# Mutating a minibinder against toxin YoeB

The target is toxin YoeB from Bacteroidota.

Target sequence: MAKQIVWSARAHTDRKHILEYWANRNRSKTYSRKLNRLFNEAVQLVAIHPKIGKKTSKEHTRIKIVRDYFVIYEETESEIHILTIWNSHQDPENLEWEF

Starting binder sequence: SEEAVRRTTLRLVRIYKANKHTKSDAEILEIFRRILKPFLKRMGVPESRVERITELIFNFTKFYFGDDEDGEAEEDPDEDLERLAKIFNALLAR

Co-folded model of the target and the binder:
Amino acid sequence: MAKQIVWSARAHTDRKHILEYWANRNRSKTYSRKLNRLFNEAVQLVAIHPKIGKKTSKEHTRIKIVRDYFVIYEETESEIHILTIWNSHQDPENLEWEF
Amino acid sequence: SEEAVRRTTLRLVRIYKANKHTKSDAEILEIFRRILKPFLKRMGVPESRVERITELIFNFTKFYFGDDEDGEAEEDPDEDLERLAKIFNALLAR
């Protein structure tokens, strides 16, 4: 049984900026569309298997890896909250969570 | 070079995997320090950045190759090795 997915305002903005970055960099939406499908697929998988992501030091918070991005989510009893999407490739020195 | 980074990354991953069940994080990090200090010096990394880069590489290695006590760990080690090598290269490019 899949839990309901809830995107935080921060995560929604992160996803939008990531997709715009690739569309602008490539001057084409081809990779941006592929990446968006990968985010959607990863989130759907987490909805079915909430413990598939790597544990963090924060209780109930896990990371699903999508290409070079970390999708940080929190599991509650009935919902999966997508909190932020982190670019490990671009900001490795600014890692804000503990493993 | 990227090949040197990849070889060093693979060596560090092998060390982590061989020791993660018998040594503490602090003990394995010390092994990483001994390997990475001369490597980073050869790569031109300023001495002031060596410890921070070493700690980051250790933390990402543990993240990718550590055990998940609650069960469902991701199991794509070749992709994880490539991701770790990319992170290492990004740290050197600064």

Every structure here is predicted, and every binding outcome is inferred from those structures rather than measured.

## 1. Arg49His/Asp68Glu

The binder mutations Arg49His, in helix 3, and Asp68Glu, in a loop, are together predicted to impair binding. The first largely removes a positive charge, and the second lengthens an acidic side chain. Neither the starting design nor the mutant can be placed reliably on the target, so contacts cannot explain the difference. The starting design remains the incumbent, the best design so far and the parent of the next mutant.

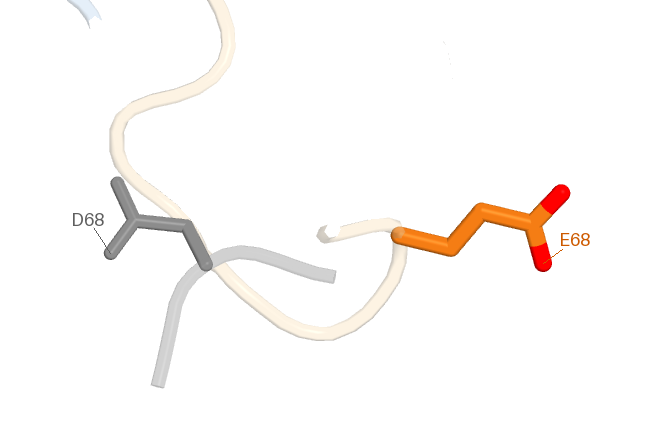
Binder mutation Asp68Glu, with the old side chain gray and the new one orange; target residues are blue in close-ups, though none is near enough to appear here. Throughout, dashed lines are the polar contacts of just the one model drawn; the text counts only contacts that most of the models share.

## 2. Glu72Asn/Glu74Leu/Lys86Ser

Predicted binding is reduced by Glu72Asn/Glu74Leu/Lys86Ser. These mutations take negative charge from the binder's loop and positive charge from helix 4. The mutant's placement is again too uncertain to suggest a cause, and the incumbent stays.

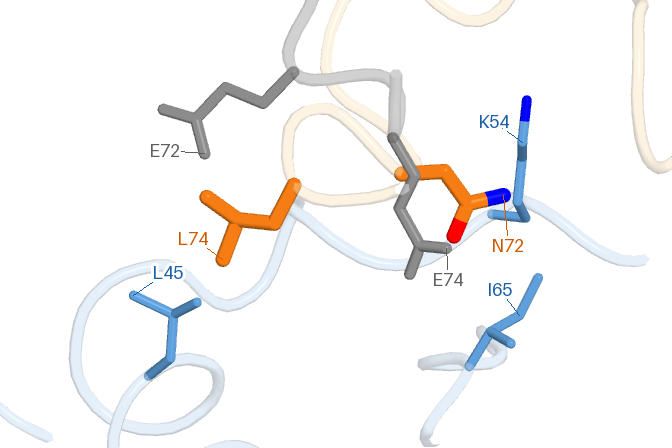
Binder mutations Glu72Asn/Glu74Leu, with target Leu45, Lys54 and Ile65.

## 3. Tyr64Met/Asp70Glu/Arg83Glu

Tyr64Met/Asp70Glu/Arg83Glu is predicted to impair binding. The binder trades an aromatic ring in helix 3 for a flexible chain, lengthens a loop acid and reverses a charge in helix 4. There is still no dependable complex to interpret, and none of these mutations is kept.

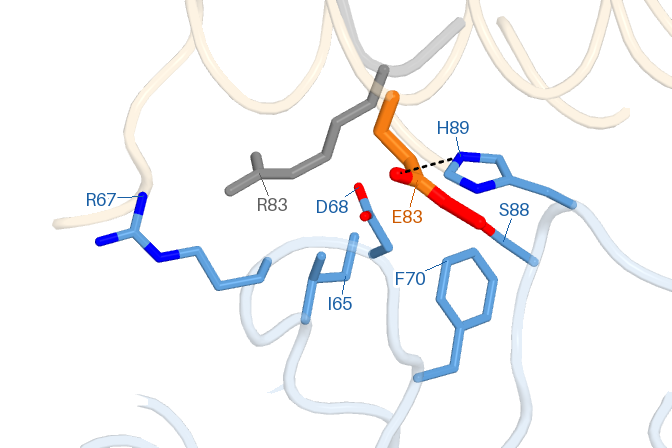
Binder mutation Arg83Glu, with target Ile65, Arg67, Asp68, Phe70, Ser88 and His89.

## 4. Leu56Phe/Asn89Leu/Ala90Ser

With Leu56Phe/Asn89Leu/Ala90Ser, predicted binding is greatly improved. The binder now takes up a definite position, with its Phe56, in helix 3, resting against target Pro92 and Glu93. In helix 4, binder Ser90 only grazes target His89 and Pro92, while binder Leu89 makes no consistent contact.

Aromatic rings sit well against proline, so Phe56 is a plausible contributor. Leucine also favors a helix more than asparagine does and may steady helix 4. Because the mutations arrive together, none can take sole credit. All three pass into the new incumbent.

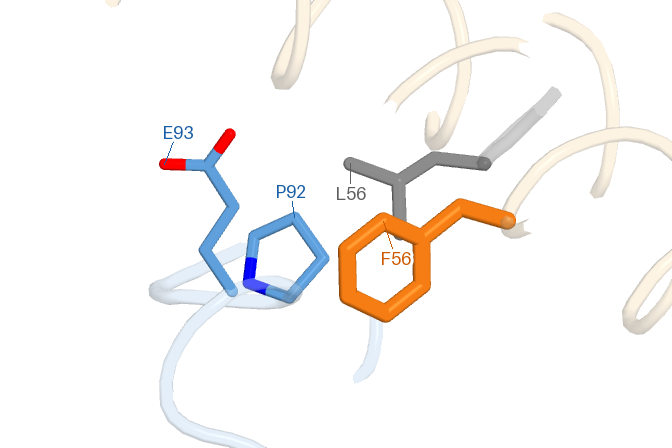
Binder mutation Leu56Phe, with target Pro92 and Glu93.

## 5. Asp76Tyr/Ile87Arg

The pair Asp76Tyr/Ile87Arg is predicted to impair binding. In the binder's loop, Asp76 has no lasting partner, whereas Tyr76 lies against target Lys54 and Ile65 and hydrogen-bonds to the latter's backbone. In helix 4, binder Ile87 merely brushes target Ser88, whereas Arg87 forms a salt bridge with target Asp68 and hydrogen bonds with target Ser88 and His89.

The binder also shifts. It gains some contacts, but its Phe56, Phe63 and Tyr64 lose their packing against target Glu93, Phe70 and Lys54, respectively. The rearrangement may cost more than the new bonds repay, though the contacts do not settle this. The incumbent is retained.

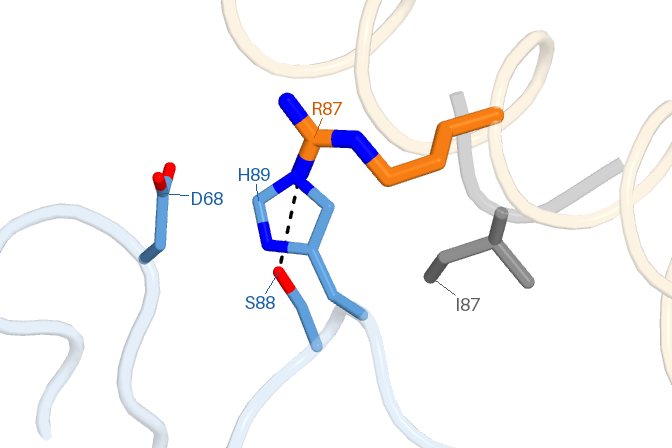
Binder mutation Ile87Arg, with target Asp68, Ser88 and His89.

## 6. Glu72Gln/Leu91Met

Glu72Gln/Leu91Met sharply reduces predicted binding. In the incumbent, loop residue Glu72 lies against target Lys51, and their backbones share a hydrogen bond. Binder Leu91, in helix 4, meets target Pro92. The mutant has no reliable placement. Removing a negative charge beside a lysine could be responsible, as could putting a more flexible side chain against the proline. Both mutations are dropped.

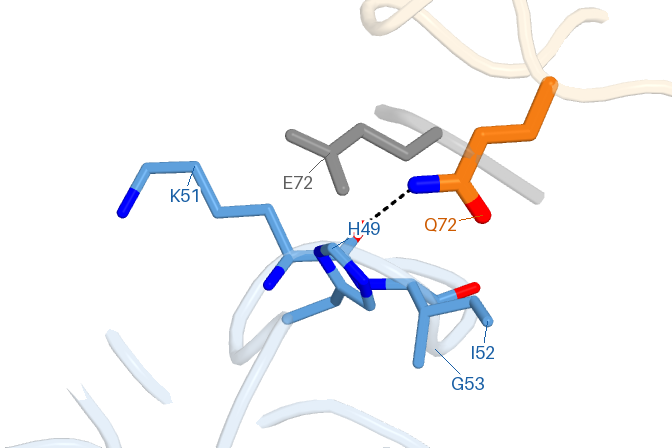
Binder mutation Glu72Gln, with target His49, Lys51, Ile52 and Gly53.

## 7. Tyr64Leu/Asp76Tyr

Tyr64Leu/Asp76Tyr is predicted to improve binding. Binder Leu64, in helix 3, touches target Lys54 as the tyrosine did, and binder Tyr76, like the aspartate it replaces, finds no steady partner in this complex. The differences lie elsewhere: binder Phe56 moves from target Glu93 to Phe99, binder Phe63 adds target Lys55, and binder Ile87 settles against target Ser88.

A smaller side chain at binder position 64 may let its neighbors seat more closely, but this comparison cannot separate the two mutations. Both are carried forward.

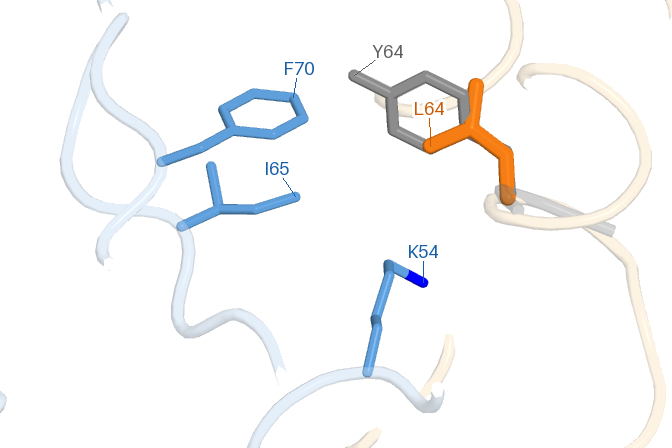
Binder mutation Tyr64Leu, with target Lys54, Ile65 and Phe70.

## 8. Phe63Asp/Glu72Trp/Arg83Ser

For Phe63Asp/Glu72Trp/Arg83Ser, predicted binding is greatly reduced. The incumbent's Phe63, in helix 3, nestles among target Lys54, Lys55, Ile63, Phe70 and Phe99. Its Glu72 hydrogen-bonds to target His49 and the backbone of Lys51, and its Arg83 leans on target Ile65.

The mutant cannot be positioned with confidence. A small, charged aspartate is a poor substitute for a ring among largely nonpolar neighbors, but the other mutations also alter interface residues and may share the blame. The incumbent stands.

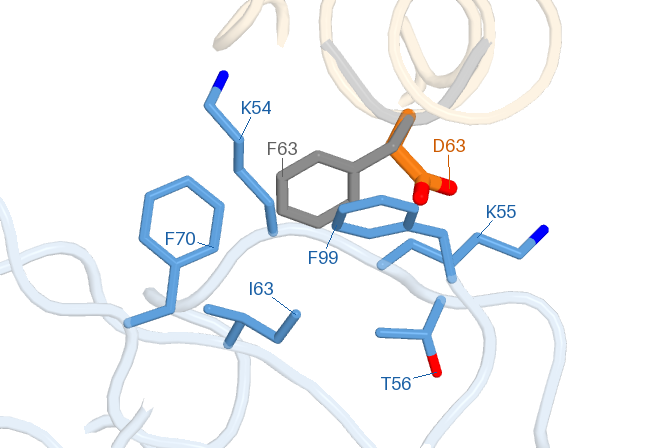
Binder mutation Phe63Asp, with target Lys54, Lys55, Thr56, Ile63, Phe70 and Phe99.

## 9. Phe56Leu/Ile57Leu/Leu64Tyr

Phe56Leu/Ile57Leu/Leu64Tyr, all in helix 3, is predicted to impair binding severely. In the incumbent, Phe56 contacts target Pro92 and Phe99, Leu64 contacts target Lys54, and Ile57 has no regular target partner. The mutant restores the starting residues at binder positions 56 and 64 and loses its defined placement. This fits a preference for Phe56 and Leu64 without proving either, and the mutant is discarded.

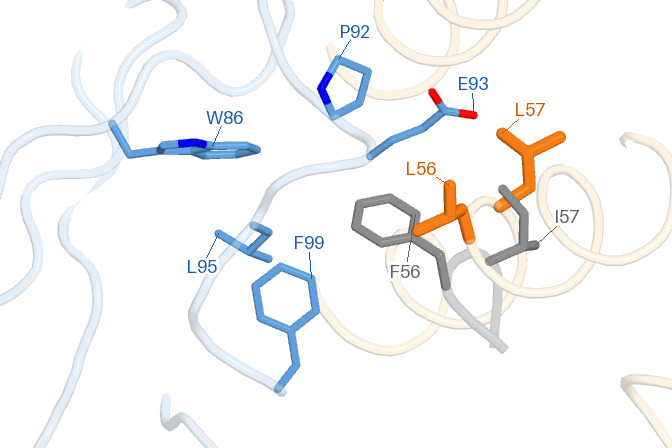
Binder mutations Phe56Leu/Ile57Leu, with target Trp86, Pro92, Glu93, Leu95 and Phe99.

## 10. Asn59Gln

Asn59Gln leaves predicted binding essentially unchanged. From this position in binder helix 3, either amide only skims target Phe99, so an extra methylene group apparently has little to offer. The incumbent keeps Asn59.

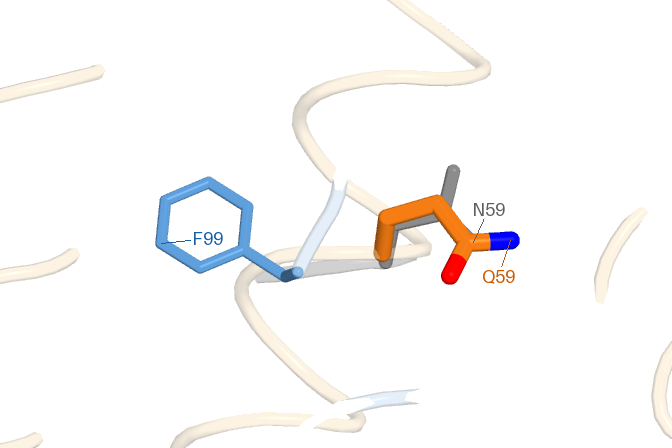
Binder mutation Asn59Gln, with target Phe99.

## 11. Glu72Leu

The single loop mutation Glu72Leu is predicted to impair binding greatly. Leucine still lies against target Lys51, but the hydrogen bonds to target His49 and the Lys51 backbone disappear. Binder Asp68 also stops packing against target Lys55.

New interactions do not compensate, although they include salt bridges from binder Glu69 to target Lys55 and from binder Asp70 to target Arg62. The likely lesson is that the glutamate holds the loop in a particular position, so replacing its side chain can cost even a backbone bond. Glu72 stays.

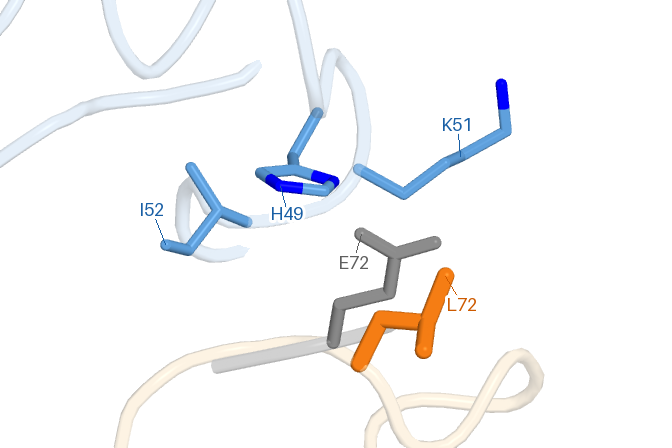
Binder mutation Glu72Leu, with target His49, Lys51 and Ile52.

## 12. Ile87Arg

With Ile87Arg alone, predicted binding is improved. Where the binder's isoleucine simply rests on target Ser88, arginine forms a salt bridge with target Asp68, hydrogen-bonds to target Ser88 and His89, and lies against that histidine. Its long, positively charged side chain appears well matched to this polar, acidic patch.

The binder shifts, gaining contacts that include a hydrogen bond from its Leu64 backbone to target Lys54, and losing others, including the salt bridge from its Asp80 to that lysine. This mutant becomes the incumbent.

It differs from mutant 5 only in having leucine rather than tyrosine at binder position 64. That isolates a predicted advantage for Leu64 in this background, and shows how a useful mutation can be hidden in an unsuccessful combination.

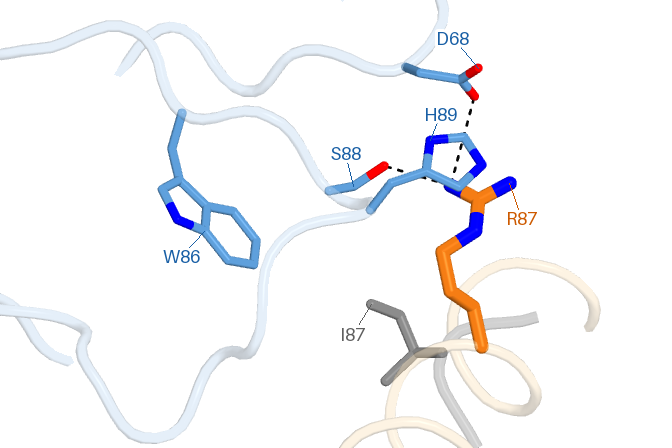
Binder mutation Ile87Arg, with target Asp68, Trp86, Ser88 and His89.

## 13. Leu40Phe/Ile57Phe/Lys62Arg

Leu40Phe/Ile57Phe/Lys62Arg is predicted to improve binding. Binder position 40 lies in helix 2 and the others in helix 3, and none consistently touches the target before or after mutation. Elsewhere, binder Phe63 regains target Phe70, and binder Ile53 and Phe56 come to rest on target Glu93, with Phe56 leaving target Pro92, Leu95 and Phe99.

The larger side chains may adjust the binder's own packing and thus how helix 3 is presented, but the contacts give no direct explanation. All three join the incumbent.

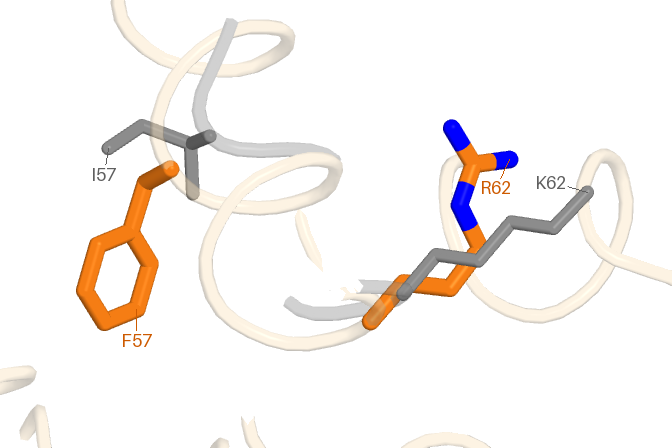
Binder mutations Ile57Phe/Lys62Arg, with no target residue near enough to be drawn.

## 14. Phe56Lys/Asp68Tyr/Tyr76Val

Under Phe56Lys/Asp68Tyr/Tyr76Val, predicted binding is sharply reduced. The incumbent's Phe56 contacts target Glu93, and its Asp68 lies against target Lys55 while forming a salt bridge with target Arg62. Its Tyr76 by now rests on target Lys54 and Ile65 and hydrogen-bonds to the Ile65 backbone.

The mutations remove the phenyl ring, the negative charge and the tyrosine's reach at once, and no dependable complex remains. Any of these losses could matter. The incumbent is kept.

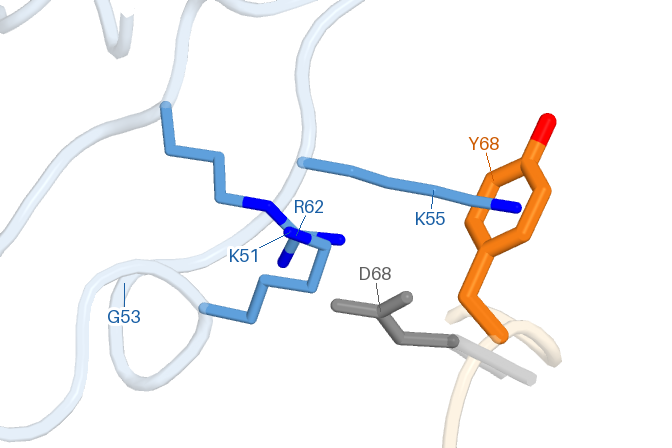
Binder mutation Asp68Tyr, with target Lys51, Gly53, Lys55 and Arg62.

## 15. Phe63Tyr/Glu72Phe/Leu84Phe

Phe63Tyr/Glu72Phe/Leu84Phe is predicted to impair binding severely. Binder Tyr63 keeps most of the phenylalanine's neighbors and adds hydrogen bonding with target Lys54. In helix 4, binder Phe84 retains target Ile65 and Phe70 and also reaches target Asp68, Trp86 and Ser88.

The loop fares differently. Binder Phe72 touches target Lys51 without the glutamate's hydrogen bonds, and binder Asp68 loses its hold on target Lys55 and Arg62. These losses plausibly outweigh the added contacts, and none of the mutations is adopted.

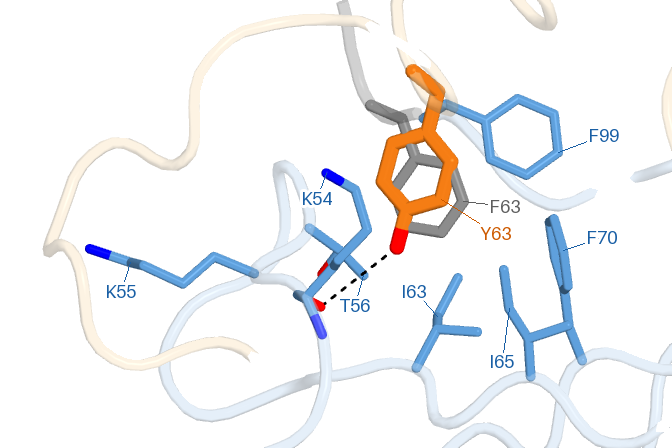
Binder mutation Phe63Tyr, with target Lys54, Lys55, Thr56, Ile63, Ile65, Phe70 and Phe99.

## 16. Glu72Phe

Glu72Phe by itself greatly reduces predicted binding. As with leucine, contact with target Lys51 survives, the hydrogen bonds to target His49 and the Lys51 backbone vanish, and binder Asp68 comes away from target Lys55. Nonpolar bulk seems unable to replace the glutamate's polar grip. This mutation could account for the result of mutant 15, leaving binder Tyr63 and Phe84 unjudged. The incumbent holds.

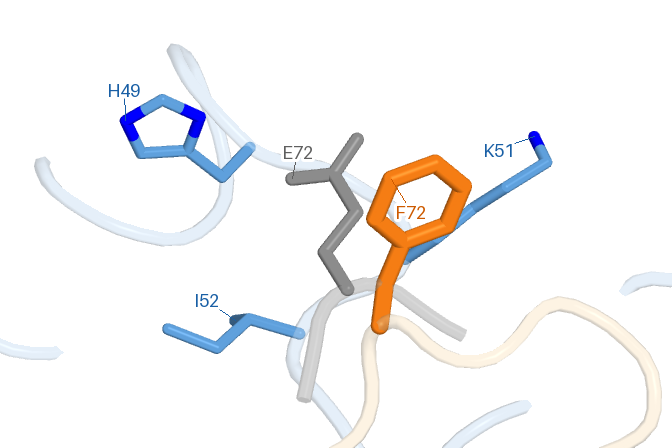
Binder mutation Glu72Phe, with target His49, Lys51 and Ile52.

## The final design and what the target favors

The best design overall is mutant 13, whose predicted binding is greatly improved over the start and whose interface is modelled with confidence. It carries Leu40Phe/Leu56Phe/Ile57Phe/Lys62Arg/Tyr64Leu/Asp76Tyr/Ile87Arg/Asn89Leu/Ala90Ser.

Final binder sequence: SEEAVRRTTLRLVRIYKANKHTKSDAEILEIFRRILKPFFKRMGVPESRVERITEFFFNFTRFLFGDDEDGEAEEYPDEDLERLAKRFLSLLAR

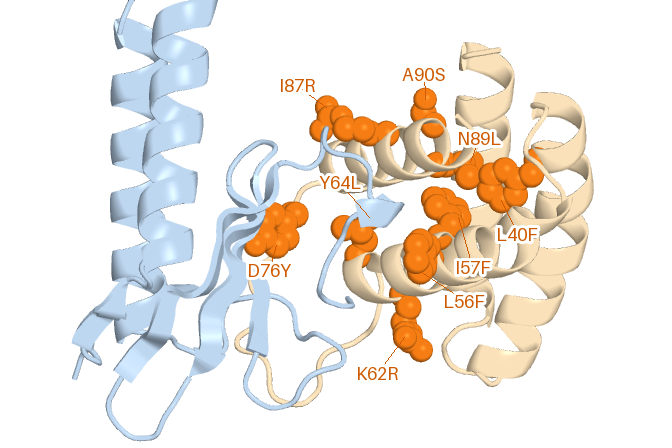
The whole final complex, with the target pale blue, the binder pale orange and side chains that differ from the start as orange spheres.

The predictions favor an aromatic and aliphatic face on binder helices 3 and 4. Binder Phe60 and Phe63 cover target Phe70 and Phe99, binder Leu84 meets target Ile65 and Phe70, and binder Phe88, Leu91 and Leu92 gather around target Pro92. Binder Phe56 against target Glu93 and loop residue Tyr76 against target Lys54 and Ile65 extend this surface. These roles rest on modelled contacts, since none of these positions is mutated alone.

Around that face, the predictions favor complementary polar groups. The evidence is clearest for binder Glu72, beside target His49 and Lys51, and for binder Arg87, facing target Asp68, Ser88 and His89, with leucine preferred to tyrosine at binder position 64. The final model also pairs binder Asp68 with target Arg62, binder Glu74 with target Lys64, and binder Arg49 and Arg52 with target Glu93.

The predictions argue most directly against hydrophobic replacements for binder Glu72. More tentatively, because the evidence comes from combined mutations, they disfavor removing the rings at binder positions 56, 63 and 76 or the acid at binder position 68.